Mutating a nanobody against a Cellulomonas STAS domain

The starting design was a 119-residue nanobody set against a STAS domain-containing protein from Cellulomonas. All structures and binding effects described here were predicted by computation, and none was measured in a laboratory.

Target sequence: MTSLSAGDGAGLIRADHAAPHRLVMSGEVDLAVVSTLRRELGVDDDPVRLAQALDGVDEVDMTEVTFADSSALGVIGALVLARQRAGVAPLRVVGAGMPVRSVLEISGMAAFLDLR

Starting nanobody: EVQLVESGGGLVQPGGSLRLSCAASGRTGFLVKRGWFRQAPGQEREFVALINKRGDSTDYSDSAKGRFTISRDNAKNTVYLQMNSLKPEDTGVYFCAAVALGDEEPDYWGQGTQVTVSS

This is the structural model for those sequences.
């Protein structure tokens, strides 16, 4: 039985229980993956509710991400906004490769992130 | 840190009922499923019941169906297992379990509570 969304190279978003403040993304993070995330967290498409369900996340590990679109950006953006409103340190994004970094920079979101 | 604490175990006669509770504390926003497993002496821990975060999807083992009901109270961050029509075969240590986002198997366990069904 598949735990993935649809199609080849399907992505995943998971909690890192060894580092519980870290969210791990892998594969192709698209609308299907983000919709699955929202369903599992019991939230609608409201970015405030998504950020609340992910409360405490201060790092997103993107080392294994091969593709990220506007849906993945929406998850990052929700966390960025919540952290800005709380007045805390910028969200850390670890291991983003060139394609993902380009998306973050073109969107203007990189200015609000601690890219590592 | 996530902590799961069970309560409600005890000694009960066959045909009786018990209600187990599992309170969760710590950073629980990532817990997408909660549930119960049990273990009899000399046996492997076996699945009993699982409930999703919204409380609208439940799963039961064959031995639990029709007799046990899992539920949750999100305001108290607590999951319950109502056990009716208890049989001696239900005897064992009942463990509260939680599954984190993106995983298929439990990541967190309570210490367990003893349930003994005997006359």
């Amino acid at each position: 039985m598949t735990s993935l969304s649809a199609g080849d190279g399907a992505g995943l978003i998971r909690a890192d229980h060894a580092a519980p403040h870290r969210l791990v993304m892998s594969g192709e993070v698209d609308l299907a993956v983000v919709s699955t995330l929202r369903r599992e967290l019991g939230v609608d498409d409201d970015p405030v509710r998504l950020a609340q369900a992910l409360d405490g996340v201060d790092e997103v590990d993107m080392t294994e991400v091969t593709f990220a679109d506007s849906s993945a950006l929406g998850v990052i953006g929700a966390l960025v906004l919540a952290r800005q409103r709380a007045g805390v340190a910028p969200l850390r994004v670890v291991g983003a490769g060139m394609p993902v970094r380009s998306v973050l920079e073109i969107s203007g979101m990189a200015a609000f992130l601690d890219l590592r | 840190e996530v902590q799961l604490v069970e309560s409600g175990g005890g000694l009960v006669q066959p045909g009786g009922s018990l209600r187990l509770s599992c309170a969760a504390s710590g950073r629980t926003g990532f817990l997408v499923k909660r549930g119960w497993f049990r273990q009899a002496p000399g046996q492997e821990r076996e699945f009993v019941a699982l409930i999703n975060k919204r409380g609208d999807s439940t799963d039961y083992s064959d031995s639990a169906k029709g007799r046990f009901t899992i539920s949750r109270d999100n305001a108290k961050n607590t999951v319950y297992l109502q056990m009716n029509s208890l049989k001696p075969e239900d005897t064992g240590v009942y463990f509260c379990a939680a599954v984190a986002l993106g995983d298929e198997e439990p990541d967190y366990w309570g210490q367990g509570t003893q349930v003994t069904v005997s006359s």

Residues are numbered sequentially along each chain, without an antibody numbering scheme. All three of the nanobody's binding loops met the target. In CDR1, R27 lay against target G56 and hydrogen-bonded to the backbone of P20 and D55, F30 sat among target A15, L54 and V57, and V32 touched target E40. In CDR2, K53 and R54 rested on target L41 and G42, respectively. In CDR3, L101 contacted target R14, L37 and E40, while its main chain hydrogen-bonded to that of A15, in a strand of the target.

Mutant 1. G102L put a leucine in CDR3, where glycine had only grazed target L12, I13, R14 and E40. One would expect this mutant to bind far more weakly than the starting design. No reliable bound arrangement emerged, so there were no new contacts to read. Glycine takes little space and allows unusual backbone angles, and the loop may have needed either property.

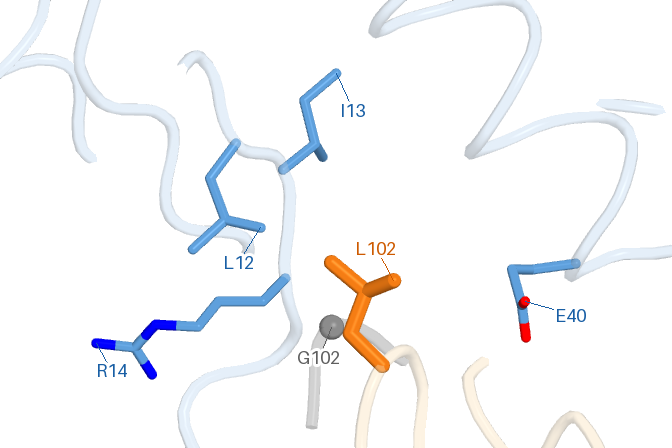
G102L beside target L12, I13, R14 and E40, with the old side chain gray, the new one orange and target residues blue. Each close-up shows one of several predicted models, with close polar atoms joined by dashes; some don't hold up in repeat predictions, and the text doesn't count them.

Mutant 2. G102K tried a long, flexible, positively charged side chain at the same spot, near target R14 and E40. The predicted affinity fell sharply, and again the nanobody could not be placed with confidence. Since a hydrophobic and a charged residue fared alike, the likelier problem was room or loop shape. The starting design was kept.

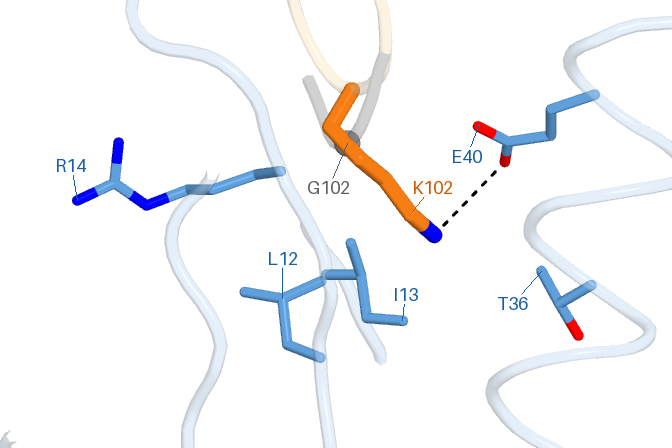
G102K with target L12, I13, R14, T36 and E40.

Mutant 3. A100L enlarged a CDR3 alanine that had hardly reached target A15. Modelled binding improved, making this the best design so far. The leucine lay against both A15 and H17, probably filling space that a methyl group had left empty. Elsewhere, nanobody Y108 met target H17, E104 met target S3, and R54 hydrogen-bonded to the backbone of target V43.

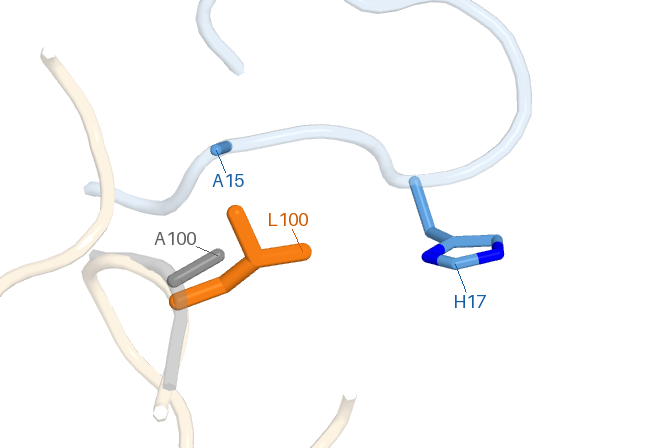
A100L with target A15 and H17.

Mutant 4. Here F30Y was examined, adding a hydroxyl to the CDR1 ring that sat among target A15, L54 and V57. Predicted binding was diminished, and phenylalanine stayed. The tyrosine kept those neighbors and even formed hydrogen bonds to the backbone of L54, D55 and V57. Burying a hydroxyl means stripping away its water, and in this largely nonpolar spot the new bonds may not have repaid that cost.

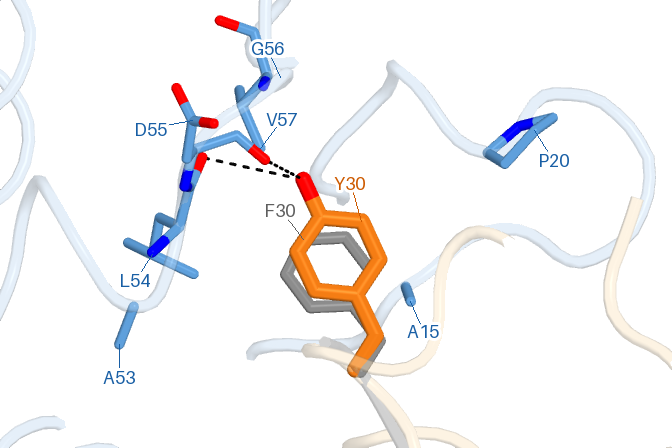
F30Y with target A15, P20, A53, L54, D55, G56 and V57.

Mutant 5. G29N gave a side chain to a CDR1 glycine that had brushed target L41 and A53. Following this mutation, the complex was predicted to be more stable, and N29 joined L100 in the best design so far. The asparagine hydrogen-bonded to the backbone of target A53 and D55, where a helix gives way to a loop. Helix ends often leave backbone groups unpaired, which probably suited a short amide.

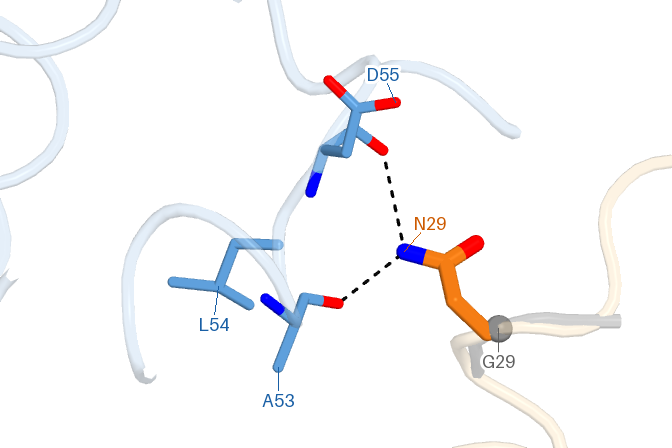
G29N with target A53, L54 and D55.

Mutant 6. D107S removed a negative charge from CDR3, at a position only just in reach of target H17. One would expect this mutant to bind about as tightly as the best design so far, and it was not adopted. The serine was equally marginal to H17, suggesting that neither short side chain contributed much.

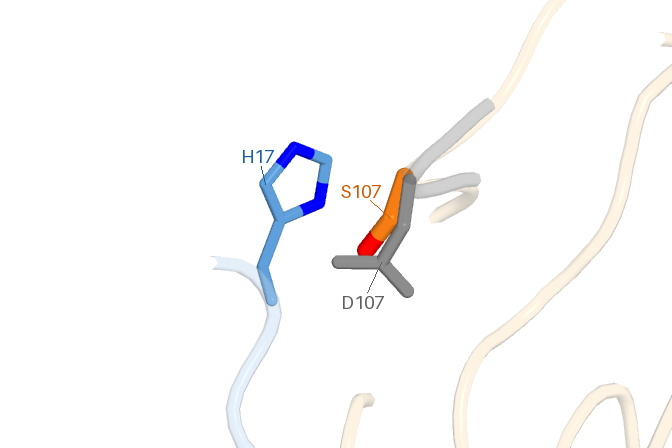
D107S with target H17.

Mutant 7. R27I, F30Y and L100A came together. R27 had bonded to the backbone of target P20 and D55 and touched G56, F30 had sat among A15, L54 and V57, and L100 had covered A15 and H17. The mutant's computed affinity decreased greatly. I27 merely grazed P20, and A100 merely grazed H17. Y30 added contact with P20 and hydrogen-bonded to the backbone of P20 and V57, while nanobody D103 and D107 gained hydrogen bonds to H17. Earlier mutants had disfavored both Y30 and A100, so the share due to R27I could not be separated.

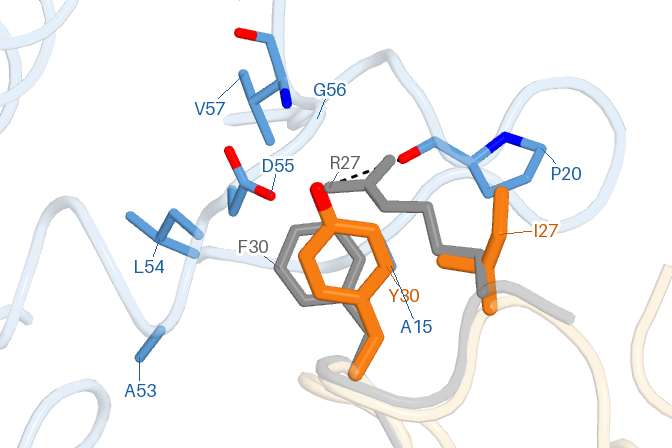
F30Y and R27I with target A15, P20, A53, L54, D55, G56 and V57.

Mutant 8. L101I moved the branch point of the CDR3 side chain that contacted target R14, L37 and E40. Predicted binding held, and leucine was retained. The isoleucine kept R14 and the main-chain bond to A15, but exchanged L37 and E40 for L41. Nanobody R27 gained contact with target H21 and a bond to the G56 backbone, and the backbone of nanobody G102 bonded to target E40. Either aliphatic shape apparently served.

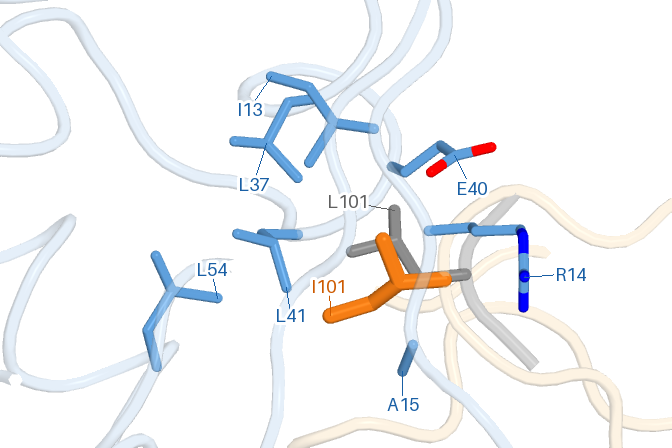
L101I with target I13, R14, A15, L37, E40, L41 and L54.

Mutant 9. Here F30L, V32T and D107Y were examined together. F30 had contacted target A15, L54 and V57, V32 had rested on E40, and D107 had scarcely reached H17. Binding was predicted to be enhanced, and all three entered the best design so far. L30 kept only L54, T32 stayed on E40, and Y107 lay against H17, which nanobody D103 now also touched and hydrogen-bonded. R27 lost its bonds to target P20 and D55, and L101 left target R14. Fuller coverage of the histidine ring was a plausible source of the gain, but no single mutation could be credited.

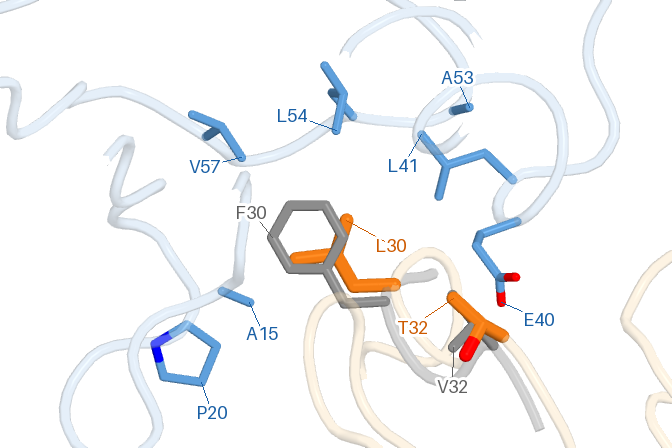
F30L and V32T with target A15, P20, E40, L41, A53, L54 and V57.

Mutant 10. R54K exchanged one positive side chain for another in CDR2, where arginine had touched target G42 and bonded to its backbone. Following the mutation, the modelled complex was about equally stable, and arginine stayed. The lysine made no lasting target contact, while nanobody R27 regained its bond to the backbone of target D55. Either the G42 contact was worth little or that bond offset its loss.

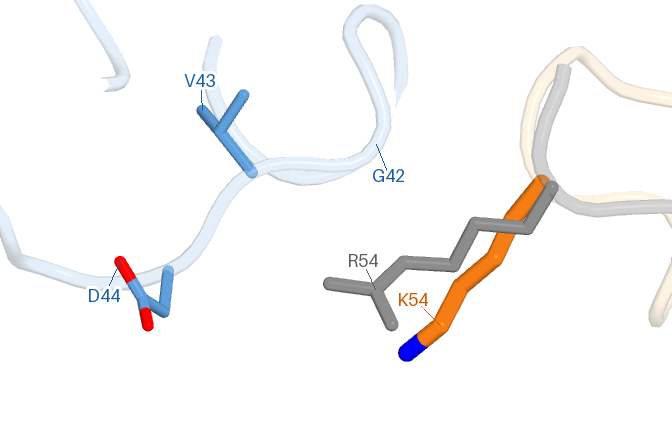
R54K with target G42, V43 and D44.

Mutant 11. K53N shortened the CDR2 residue that lay on target L41. One would expect this mutant to bind more weakly than the best design so far, and it was set aside. The asparagine still touched L41 and added hydrogen bonds to the backbone of E40 and L41, and nanobody L101 regained target R14. The contacts alone did not explain the decline, though lysine's hydrocarbon stem may have covered a leucine better than a polar amide could.

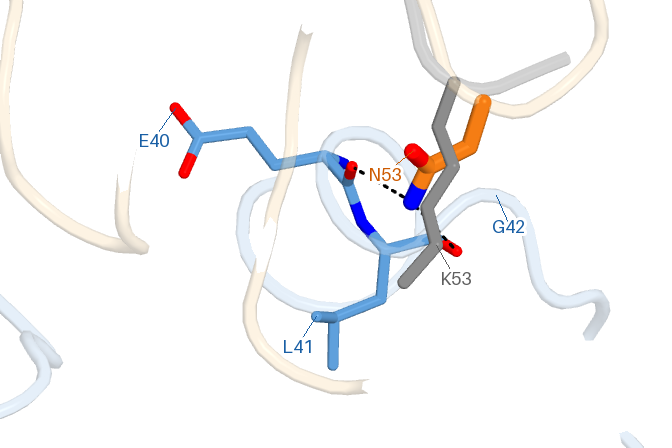
K53N with target E40, L41 and G42.

Mutant 12. K53I replaced the same lysine on target L41 with a purely nonpolar residue. The predicted affinity was maintained, and K53 remained in place. The isoleucine rested on L41, which nanobody L101 now also reached. Together with K53N, this suggested that the position needed hydrocarbon surface more than positive charge.

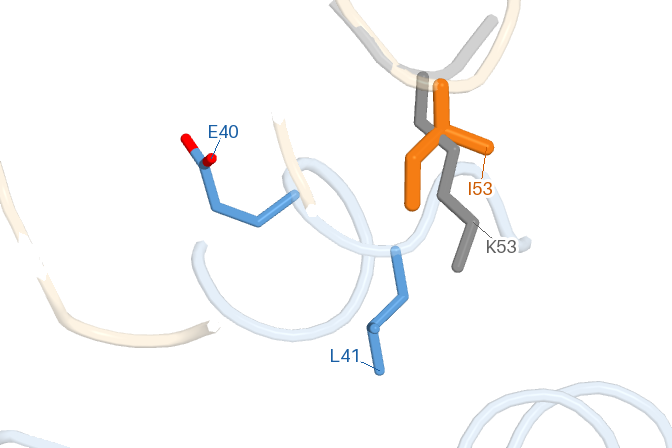
K53I with target E40 and L41.

Mutant 13. N29K, R54Y and L101R altered all three loops. N29 had bonded to the backbone of target A53 and D55, R54 had held G42, and L101 had touched L37 and paired with the A15 main chain. Computed binding worsened greatly, and no dependable bound arrangement was found. Losing the asparagine's bonds or pushing a charge toward nonpolar L37 could each have hurt, but the three mutations could not be disentangled.

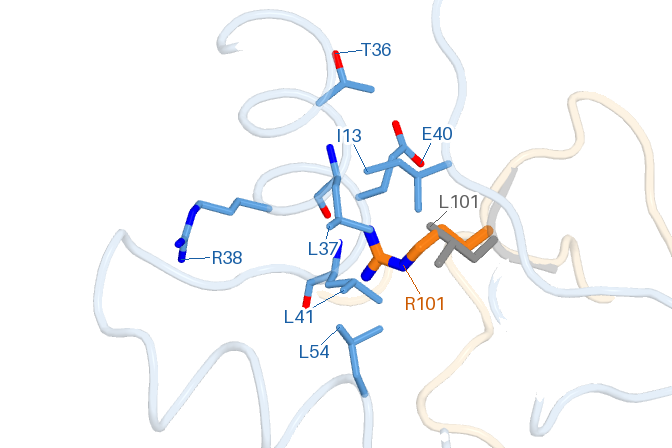
L101R, laid onto the earlier design's pose, with target I13, T36, L37, R38, E40, L41 and L54.

Mutant 14. Here G102A was examined, adding just a methyl group where glycine skimmed target L12, I13 and R14. Predicted binding was diminished, and glycine stayed. The alanine pressed on L12 and R14, and nanobody L101 regained R14 but lost its main-chain bond to target A15. Even this small addition seemed to pull the loop off the strand, consistent with the larger penalties for leucine and lysine.

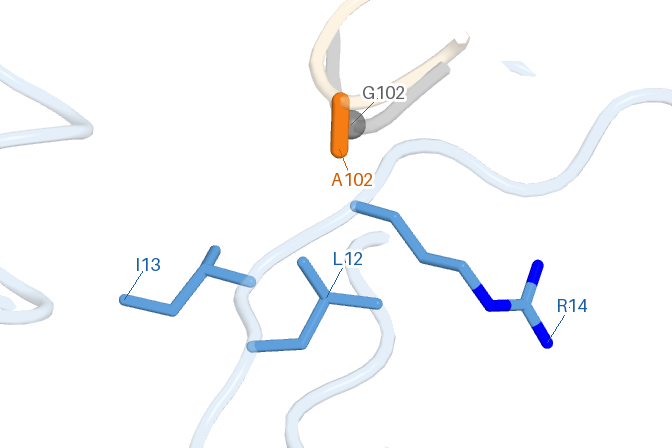
G102A with target L12, I13 and R14.

Mutant 15. N29S, R54Y and G102S replaced the asparagine bonded to target A53 and D55, the arginine on G42, and the glycine beside L12, I13 and R14. Following these mutations, the complex was predicted to be far less stable. S29 kept the D55 bond and touched G56, Y54 spread over G42, V43 and A53, and S102 met R14 while its backbone bonded to E40. Nanobody R27 gained a salt bridge to target D58, L30 moved from target L54 to A15 and L23, and K53 left target L41. As with G102A, the L101 bond to A15 vanished, making S102 a suspect, though not an isolated cause.

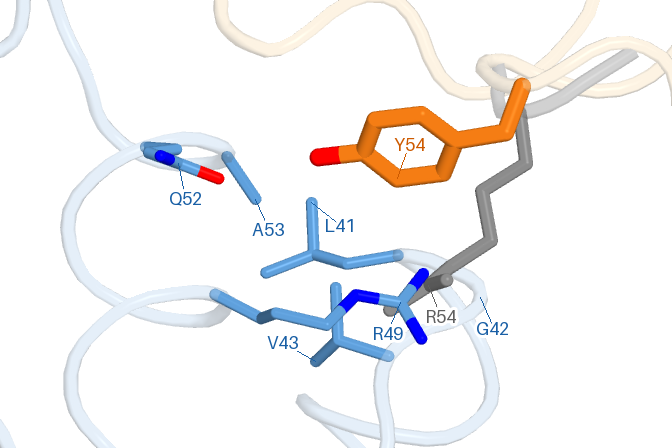
R54Y, with the old binder laid onto the new pose, beside target L41, G42, V43, R49, Q52 and A53.

Mutant 16. R27G, L101Y and Y107W changed the residues resting on target G56, L37 and H17, respectively. One would expect this mutant to bind far more weakly than the best design so far. G27 only brushed target H21, and W107 stayed on H17. Y101 kept the A15 bond, contacted I13, R14, L37 and E40, and hydrogen-bonded to the I13 backbone. Nanobody D103 gained a salt bridge to target R14, while N29 touched target A53 but no longer bonded to it. These plentiful contacts did not account for the drop, although losing the arginine or crowding position 101 might have contributed.

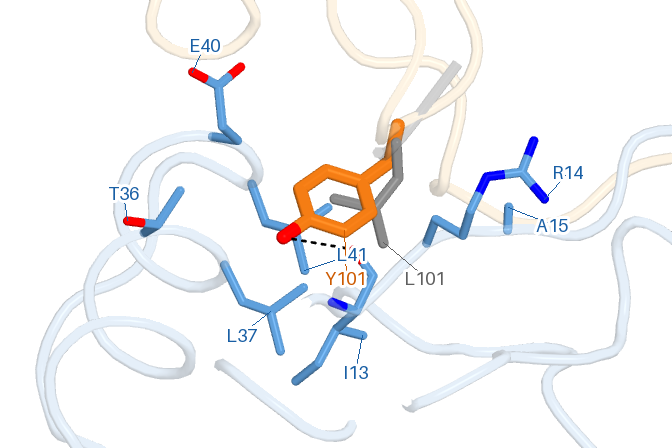
L101Y with target I13, R14, A15, T36, L37, E40 and L41.

The best design overall was mutant 9, carrying G29N, F30L, V32T, A100L and D107Y. Its interface was modelled with confidence, and it was predicted to bind far better than the starting design.

Final nanobody: EVQLVESGGGLVQPGGSLRLSCAASGRTNLLTKRGWFRQAPGQEREFVALINKRGDSTDYSDSAKGRFTISRDNAKNTVYLQMNSLKPEDTGVYFCAAVLLGDEEPYYWGQGTQVTVSS

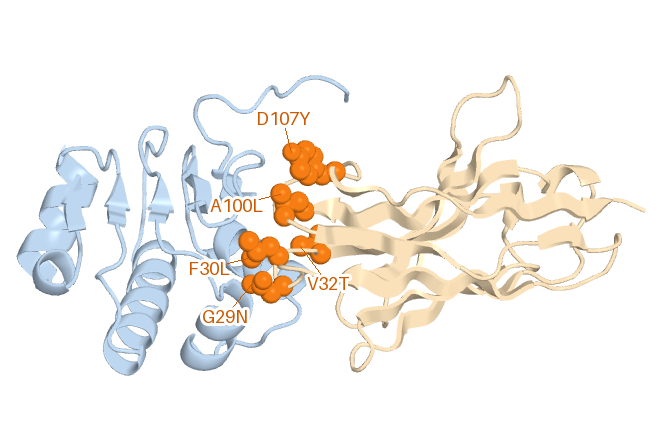
The final complex, with the target pale blue, the nanobody pale orange and side chains that differ from the start as orange spheres.

Against this target, the predictions favored a CDR3 lying closely along the strand that carries A15. That meant leucine at nanobody position 100 over target A15 and H17, leucine or isoleucine at 101 with its main chain bonded to A15, and glycine at 102. D103 and Y107 completed the cover of target H17.

In CDR1, they favored asparagine at 29 for the backbone of target A53 and D55, and a nonpolar residue at 30 against target L54. L30, T32 and Y107 were supported only as a group. R27 seemed prudent to keep, although it was never changed alone. In CDR2, position 53 preferred hydrocarbon against target L41, from lysine or isoleucine, while 54 accepted arginine or lysine.

The changes to avoid, by these predictions, were adding a side chain at 102, tyrosine at 30, asparagine at 53 and shrinking 100 back to alanine. Arginine or tyrosine at 101 and tyrosine at 54 were doubtful, having appeared only in combinations that fared poorly. Extra hydrogen bonds alone were no assurance of tighter predicted binding.